The surface of ribose-5-phosphate isomerase that this binder covers has two parts: a strand near the enzyme's C-terminus, and the helices beside it, which carry many polar and charged side chains. The binder, a miniprotein of 75 residues, pairs its own strand with the target's and lays its third helix across the helical patch.

Target sequence: MEQAKQTAAYNAIDTYIKDNDIVGIGSGSTIVYAVERLGQRVKEENLNVVCVPTSFQSRQLIIKNSLKLGDLETHPNLDCVIDGADEVDSDFNLIKGGGGCLLQEKIIASCTKNFIVVADIRKDSVRLGEKYKKVPIEVLPMAYVPVMKKIEDNFGGKIKLRMAVSIVGPVVTENGNFILDWHFPDNIRDWSLTNKQLLLIPGLIETGLFINMVSTVIFGQPNGYFEVRSTK

Starting binder: MAKNWEDSLELLKKGKGDKNSFIMPSPPPPTDDNFPSAIEFYKAALKQAKNDEQREFIKRMRESYLRRYRYLRRQ

Modelled complex:
Amino acid sequence: MEQAKQTAAYNAIDTYIKDNDIVGIGSGSTIVYAVERLGQRVKEENLNVVCVPTSFQSRQLIIKNSLKLGDLETHPNLDCVIDGADEVDSDFNLIKGGGGCLLQEKIIASCTKNFIVVADIRKDSVRLGEKYKKVPIEVLPMAYVPVMKKIEDNFGGKIKLRMAVSIVGPVVTENGNFILDWHFPDNIRDWSLTNKQLLLIPGLIETGLFINMVSTVIFGQPNGYFEVRSTK
Amino acid sequence: MAKNWEDSLELLKKGKGDKNSFIMPSPPPPTDDNFPSAIEFYKAALKQAKNDEQREFIKRMRESYLRRYRYLRRQ
């Protein structure tokens, strides 16, 4: 399955990155291959690109591959964004946030008209919930209990505070927030409406639901083929 | 990397009625030995493209392959 991630990432970089692009760089294991390939292209073709990271991980990947760092203060409009997903449905809705970076990932994705998702074929679903059973939600620390109760009351399911591994306590995101993992029930049918209603809850900062943001998805296969799907 | 350009063309021809979805091979690194087969693949694939979006994607892949071929020849 690592070859499938590499296939998706390499072909996205080869197809969509142009000289002088300002590129948003996602997070996660598939993005490792994307940044590696971008570094190769910059060296081979003498490209002048600037990379805006979504996380500490993506920042370190950019530095490791000798790529130029930018930020949204100096580059608020991105020519494209390359990022992964935990699941993609047939309507191009995404679940993201398994790595706890959903807020920065959504901010960066919102700064482009060309959001390219790279994933292995296991992430391809008809409906969300076939492969990934939860929606990560970033919440202000003081609000995590009332937010849990509101989600449970309005939508059902089970909500868990994401706990750290090597420190006793909850995960704290790079933004100083907590993550709630919403194990949603099987009866969710309208993710756009659900996402809007979630975002109205006080103290809920952002969700892992990426609705109407994707331009193209590239699904890598372990056999060296990939599938391309575009919203237009 | 794609192993069989003819199989790739068959997959492209068999593309479902969904005009926004298609399957492509990941190209191997270009060499003098594989370059003619790759060029014939892209020519045939462009003829099989079902809409402008697929055609544009295939053109970008061809350009990427050509840029890489030129770089590798200079090494």
């Amino acid at each position: 399955m690592e070859q499938a991630k590499q296939t998706a990432a390499y072909n996205a970089i080869d197809t969509y990155i142009k000289d002088n692009d300002i590129v948003g760089i996602g997070s996660g294991s598939t993005i490792v291959y994307a940044v590696e390939r971008l570094g190769q292209r910059v060296k081979e073709e003498n490209l002048n690109v600037v990379c805006v990271p979504t996380s500490f991980q993506s920042r370190q990947l950019i530095i490791k591959n000798s790529l130029k760092l930018g930020d949204l203060e100096t580059h608020p409009n991105l020519d494209c964004v390359i990022d992964g997903a935990d699941e993609v449905d047939s309507d191009f809705n995404l679940i993201k946030g398994g790595g706890g970076c959903l807020l920065q990932e959504k901010i960066i994705a919102s700064c482009t008209k060309n959001f390219i998702v790279v994933a292995d074929i296991r992430k391809d679903s008809v409906r969300l919930g076939e492969k990934y059973k939860k929606v990560p939600i970033e919440v202000l620390p003081m609000a995590y209990v009332p937010v849990m109760k509101k989600i449970e009351d309005n939508f059902g399911g089970k909500i868990k505070l994401r706990m750290a591994v090597s420190i006793v306590g909850p995960v704290v995101t790079e933004n100083g927030n907590f993550i709630l993992d919403w194990h949603f029930p099987d009866n969710i049918r309208d993710w756009s409406l659900t996402n809007k209603q979630l975002l109205l809850i006080p103290g809920l900062i952002e969700t892992g639901l990426f609705i109407n943001m994707v331009s193209t998805v590239i699904f890598g296969q372990p056999n060296g083929y990939f599938e391309v799907r575009s919203t237009k | 990397m794609a192993k069989n350009w003819e199989d790739s063309l068959e997959l492209l021809k068999k593309g479902k009625g969904d005009k926004n979805s298609f399957i492509m091979p990941s190209p191997p690194p270009p060499t003098d030995d594989n370059f003619p087969s790759a060029i014939e693949f892209y020519k045939a694939a462009l003829k099989q493209a079902k809409n402008d979006e697929q055609r544009e994607f295939i053109k970008r892949m061809r350009e990427s392959y050509l840029r890489r071929y030129r770089y590798l020849r200079r090494q």

Every structure and every effect of a swap described here is computed, not measured. Each design is compared with the parent sequence, the best one up to that point.

## Design 1: S8R

With S8R, predicted affinity is far lower. Serine 8, in the binder's first helix, hydrogen-bonds to target Y225, whereas arginine finds no stable partner. The site seems to suit a short polar group better than a long, charged one.

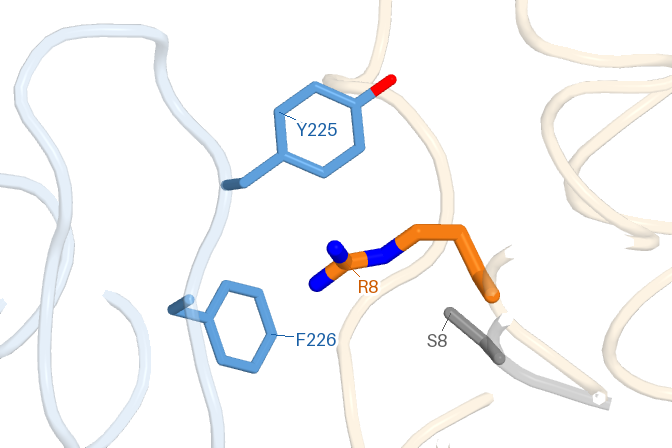
S8R near target Y225 and F226, with the old binder laid onto the new pose (old side chain gray, new orange, target blue). Here and below, any dashes link polar atoms that lie close in one sampled model; the discussion ignores those that don't recur across predictions.

## Design 2: S8N, S21I, M24V, R68W

The swaps S8N, S21I, M24V and R68W rank far worse. No reliable binding mode emerges, so blame cannot be assigned. The original residues hydrogen-bond to target Y225 (S8) and E227 (S21), pack against F226 (M24) and form a salt bridge with E44 (R68).

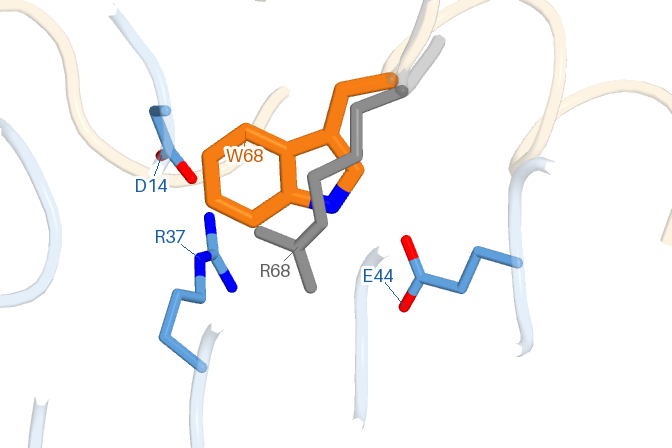
R68W near target D14, R37 and E44, laid onto the parent's pose.

## Design 3: I23N

I23N is predicted to bind much worse. Isoleucine, in the binder's strand, rests against target Y225 and E227. Asparagine instead hydrogen-bonds to the backbone of target F226, and the binder docks differently. A branched, nonpolar side chain probably helps hold the strands in place.

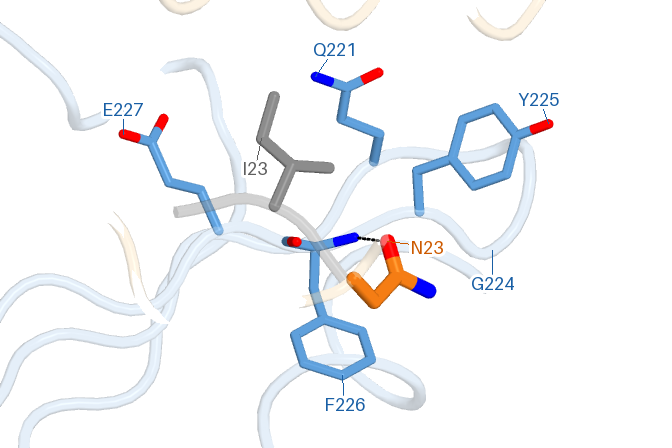
I23N beside target Q221 and G224 to E227.

## Design 4: S26R, F57I, M61E, R67Y

Together, S26R, F57I, M61E and R67Y are expected to hurt badly. The complex cannot be modelled with confidence. In the parent, S26 hydrogen-bonds to target N11, F57 and M61 both cover F226, and R67 pairs with E45. Any of these could matter.

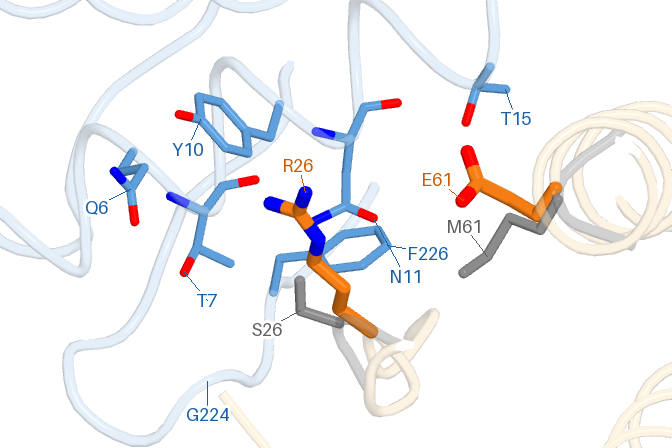
S26R and M61E near target T7, N11 and F226, laid onto the parent's pose.

## Design 5: S8L, I23V, F57Y, R60V

A design with S8L, I23V, F57Y and R60V is far inferior by the score. Leucine 8 touches target Y225 but cannot hydrogen-bond to it, and valine 23 no longer reaches that ring. Y57 and V60 retain their predecessors' packing partners. A weaker hold on Y225 is a plausible cause, though no swap is isolated.

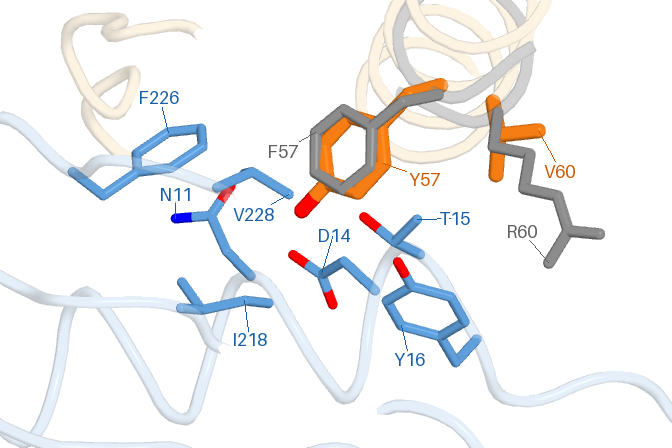
F57Y and R60V among target T15, Y16, F226 and V228.

## Design 6: S26N

With S26N, predicted affinity is higher. Serine, in the loop after the binder's strand, hydrogen-bonds to target N11 and, backbone to backbone, to G224. Asparagine keeps both bonds, adds one to T7, and packs against T7 and G224. Its longer amide side chain appears to bridge the target's helix and strand. This becomes the parent sequence.

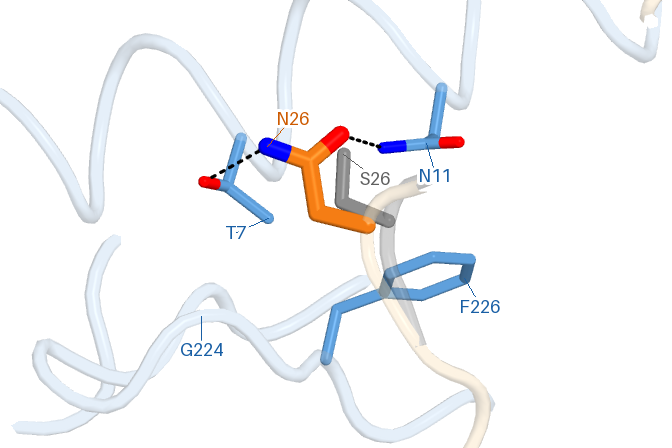
S26N with target T7, N11, G224 and F226.

## Design 7: Y71R

Y71R ranks far worse. Tyrosine, late in the binder's third helix, lies against target E44. Arginine also packs there and adds a hydrogen bond to that residue's backbone, so the contacts do not explain the drop.

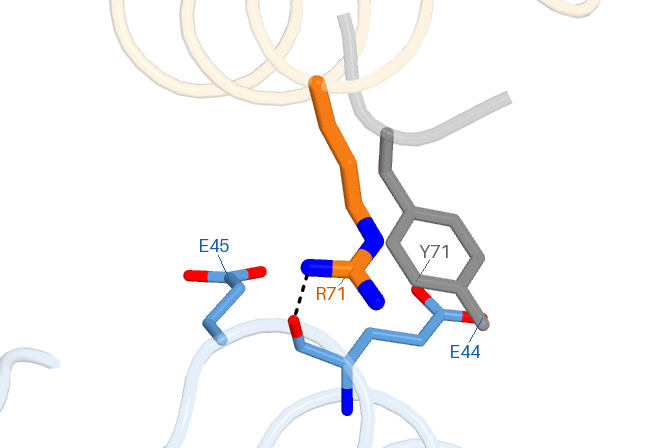
Y71R beside target E44 and E45.

## Design 8: D7H, F22M, M24Q, N26I

Combining D7H, F22M, M24Q and N26I lowers predicted affinity sharply. The binder's placement is uncertain. In the parent, D7 only grazes target Y225, but F22 and M24 pack on V228 and F226. Isoleucine 26 also lacks the amide that bonds to target T7 and N11.

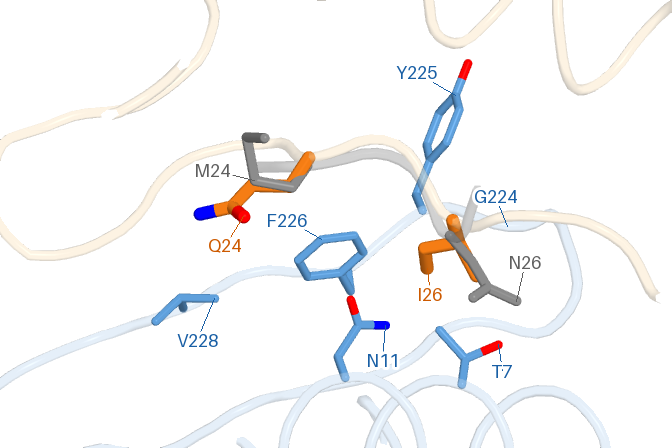
N26I and M24Q near target T7, N11 and F226.

## Design 9: N20L, E53R, F57L, R60A

N20L, E53R, F57L and R60A are predicted to bind far worse. The binder shifts, and position 20 loses its backbone bond to target S230. Leucine 57 keeps target T15 and V228 but gives up Y16, I218 and F226. A60 hardly reaches T15, while R53 still meets K232. The damage may be shared.

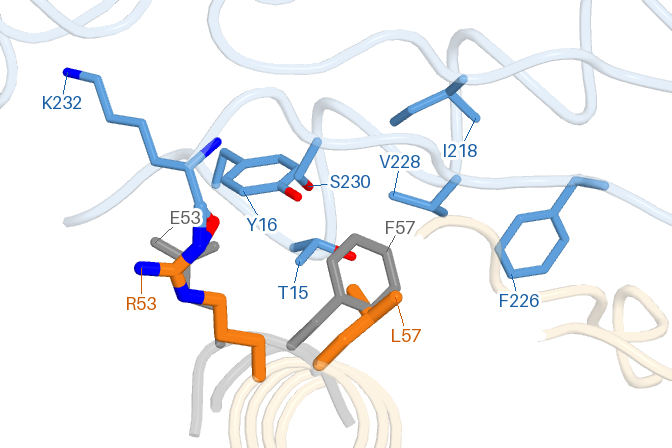
F57L and E53R with target Y16, F226, V228 and K232.

## Design 10: S21A, R60V, R67Q, R68E

The set S21A, R60V, R67Q and R68E is greatly inferior by the score. No dependable structure results. The swaps remove the hydroxyl that bonds to target E227, an arginine resting on T15, and the positive charges paired with E45 and E44. Glutamate 68 might also repel target E44.

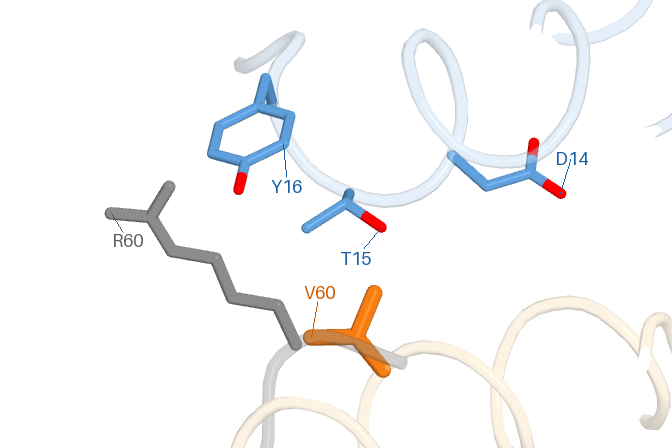
R60V near target D14, T15 and Y16.

## Design 11: M61H

M61H leaves predicted affinity about the same. Methionine, in the third helix, packs against target F226, whereas histidine hydrogen-bonds to target N11. One contact seems to offset the other, and the parent stays.

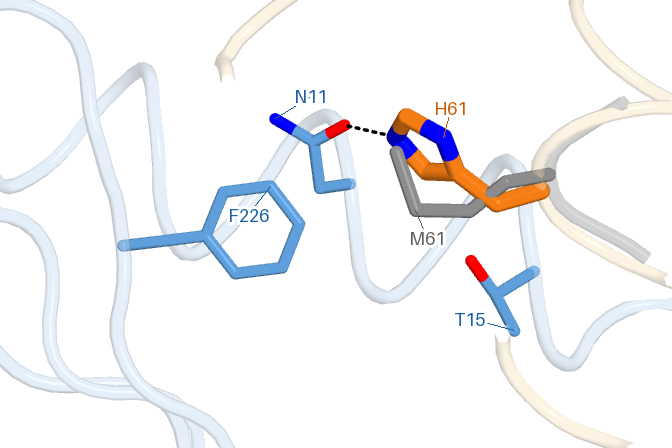
M61H with target N11, T15 and F226.

## Design 12: K3V, L11R, F22I, Q54I

K3V, L11R, F22I and Q54I together rank better. Valine 3 packs against target G224 and Y225, where lysine had no lasting contact, and isoleucine 54 brushes V228 and S230. R11 still leans on target Y225, and I22 preserves the pairing and packing with V228.

Elsewhere, binder S21 exchanges its bond to target E227 for packing on R229, and binder N51 bonds to the backbone of K232. Added nonpolar contact may explain the gain, but no single swap can claim it. All four enter the parent sequence.

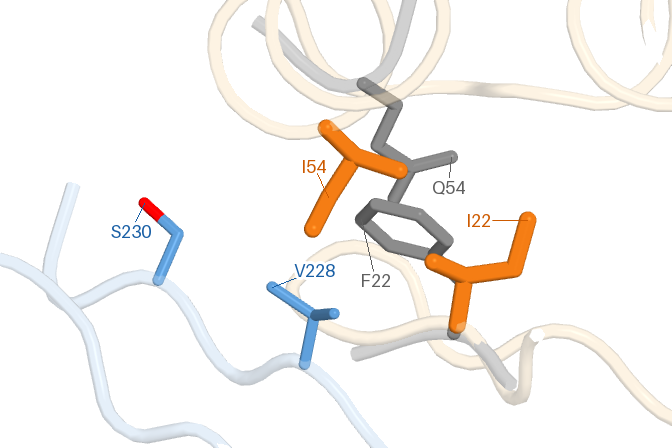
F22I and Q54I beside target V228 and S230.

## Design 13: D7W, N20W, M24S, R60H

D7W, N20W, M24S and R60H are expected to hurt severely. The prediction settles on no trustworthy arrangement. Bulky tryptophans replace small residues near target Y225 and S230, serine offers little to cover F226, and histidine replaces the arginine on T15. Their effects cannot be separated.

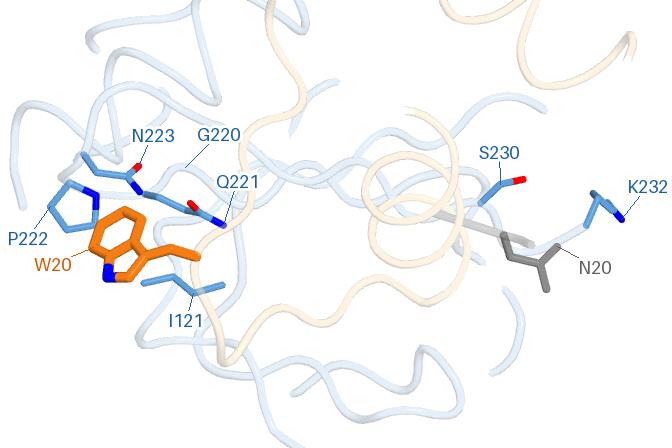
N20W near target Q221, S230 and K232, laid onto the parent's pose.

## Design 14: V3A, P25S, N26S, E53R

With V3A, P25S, N26S and E53R, predicted affinity is lower. Alanine 3 loses target G224 and Y225, and serine 26 keeps only the bond to N11. Binder S8 also lets go of Y225. New hydrogen bonds, including S25 to target G224 and R53 to S215, apparently fail to compensate, and R53 sits near the like-charged K232.

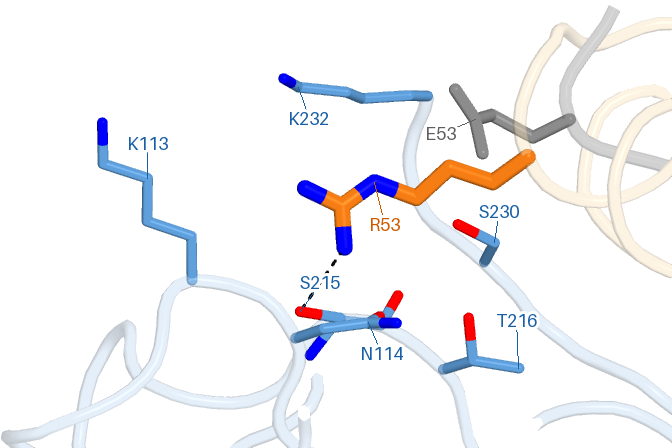
E53R with target S215, S230 and K232.

## Design 15: S21T, R60L, M61L, R74H

S21T, R60L, M61L and R74H rank about level with the parent, which is retained. Threonine 21 touches target E227 as well as R229, and leucine 60 still packs on T15. Leucine 61 only skims F226 and its neighbours, while position 74 stays clear of the target. These conservative or peripheral changes seem tolerable together.

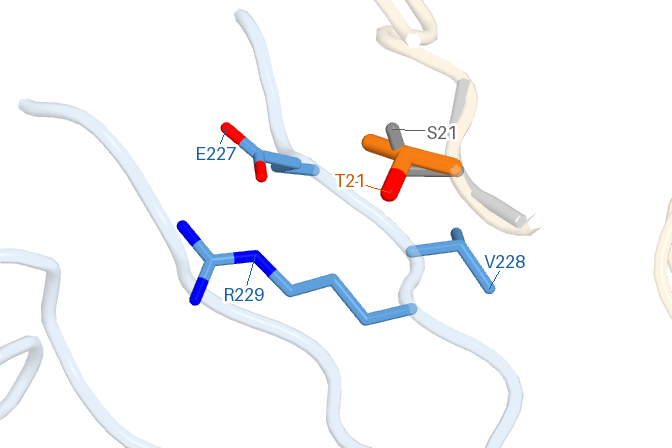
S21T beside target E227, V228 and R229.

## Design 16: R11Y, F57S, R67D, Y71T

The combination R11Y, F57S, R67D and Y71T is predicted to bind worse. Tyrosine 11 stays on target Y225, but the third helix loses much of its grip. Serine 57 reaches only target Y16, with a hydrogen bond. D67 forfeits the links to target D14 and E45, and T71 leaves E44.

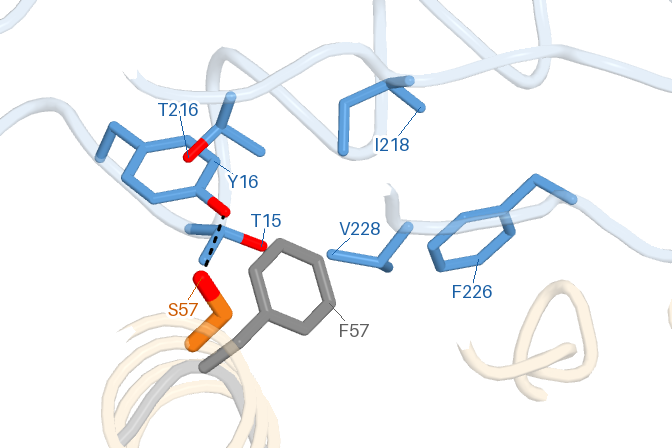
F57S among target T15, Y16, I218, F226 and V228.

## Design 17: Y71F

Y71F makes little difference to predicted affinity. Phenylalanine packs against target E44 as tyrosine does, so the hydroxyl looks dispensable. Given the result for arginine, the ring may be what counts. The parent is unchanged.

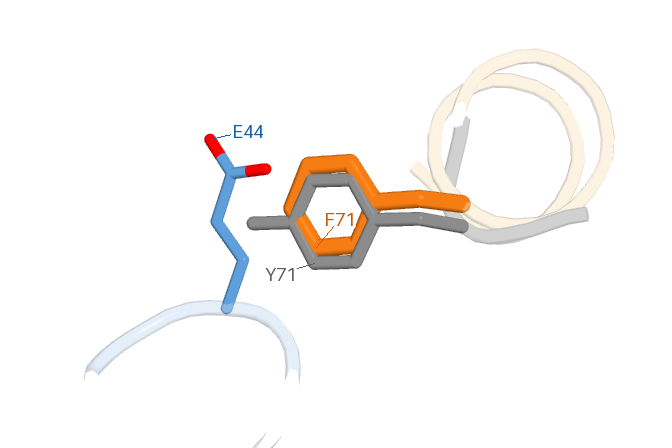
Y71F beside target E44.

## Design 18: I22M, M24Q, N26D, M61K

I22M, M24Q, N26D and M61K rank much worse. No credible complex is predicted. The swaps alter the side chain on target V228, put a negative charge at the site facing T7 and N11, and make both methionines on F226 polar. Which matters most is unresolved.

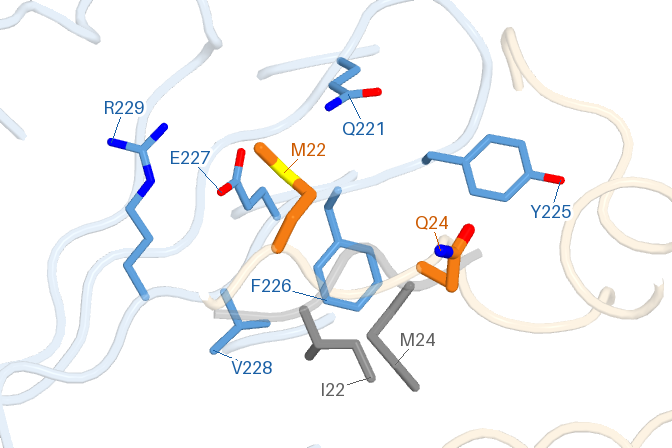
I22M and M24Q along target Y225 to R229, laid onto the parent's pose.

## The final sequence

Design 12 is the best overall, carrying K3V, L11R, F22I, S26N and Q54I. It ranks far better than the start, and its interface is predicted with confidence.

Final binder: MAVNWEDSLERLKKGKGDKNSIIMPNPPPPTDDNFPSAIEFYKAALKQAKNDEIREFIKRMRESYLRRYRYLRRQ

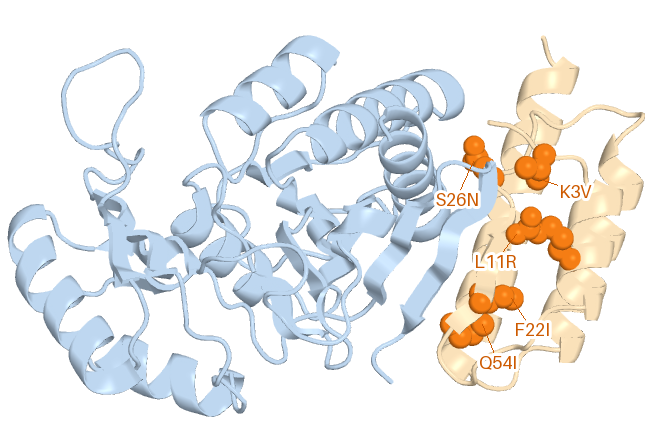
The final complex, with the target pale blue, the binder pale orange and the changed side chains as orange spheres.

## What the predictions favor

The predictions favor a binder whose residues 20, 22, 24 and 26 pair backbones with target S230, V228, F226 and G224. Nonpolar side chains suit positions 22 to 24. Every design replacing M24 fails to dock confidently, though always with other swaps present. Asparagine is preferred to serine at 26, where it reaches target T7 and N11.

Target Y225 is best surrounded, with a hydrogen bond from S8 and packing from V3, R11, I23 and P25. On the third helix, F57 spans the target's helix and strand, and no design replacing it matches its parent. R67 and R68 supply positive charges for target E45 and E44, and position 71 favors an aromatic ring. Positions 21, 60 and 61 allow some variation.

The clearest swaps to avoid are arginine at 8 or 71 and asparagine at 23. The last two show that a new hydrogen bond alone does not ensure higher predicted affinity.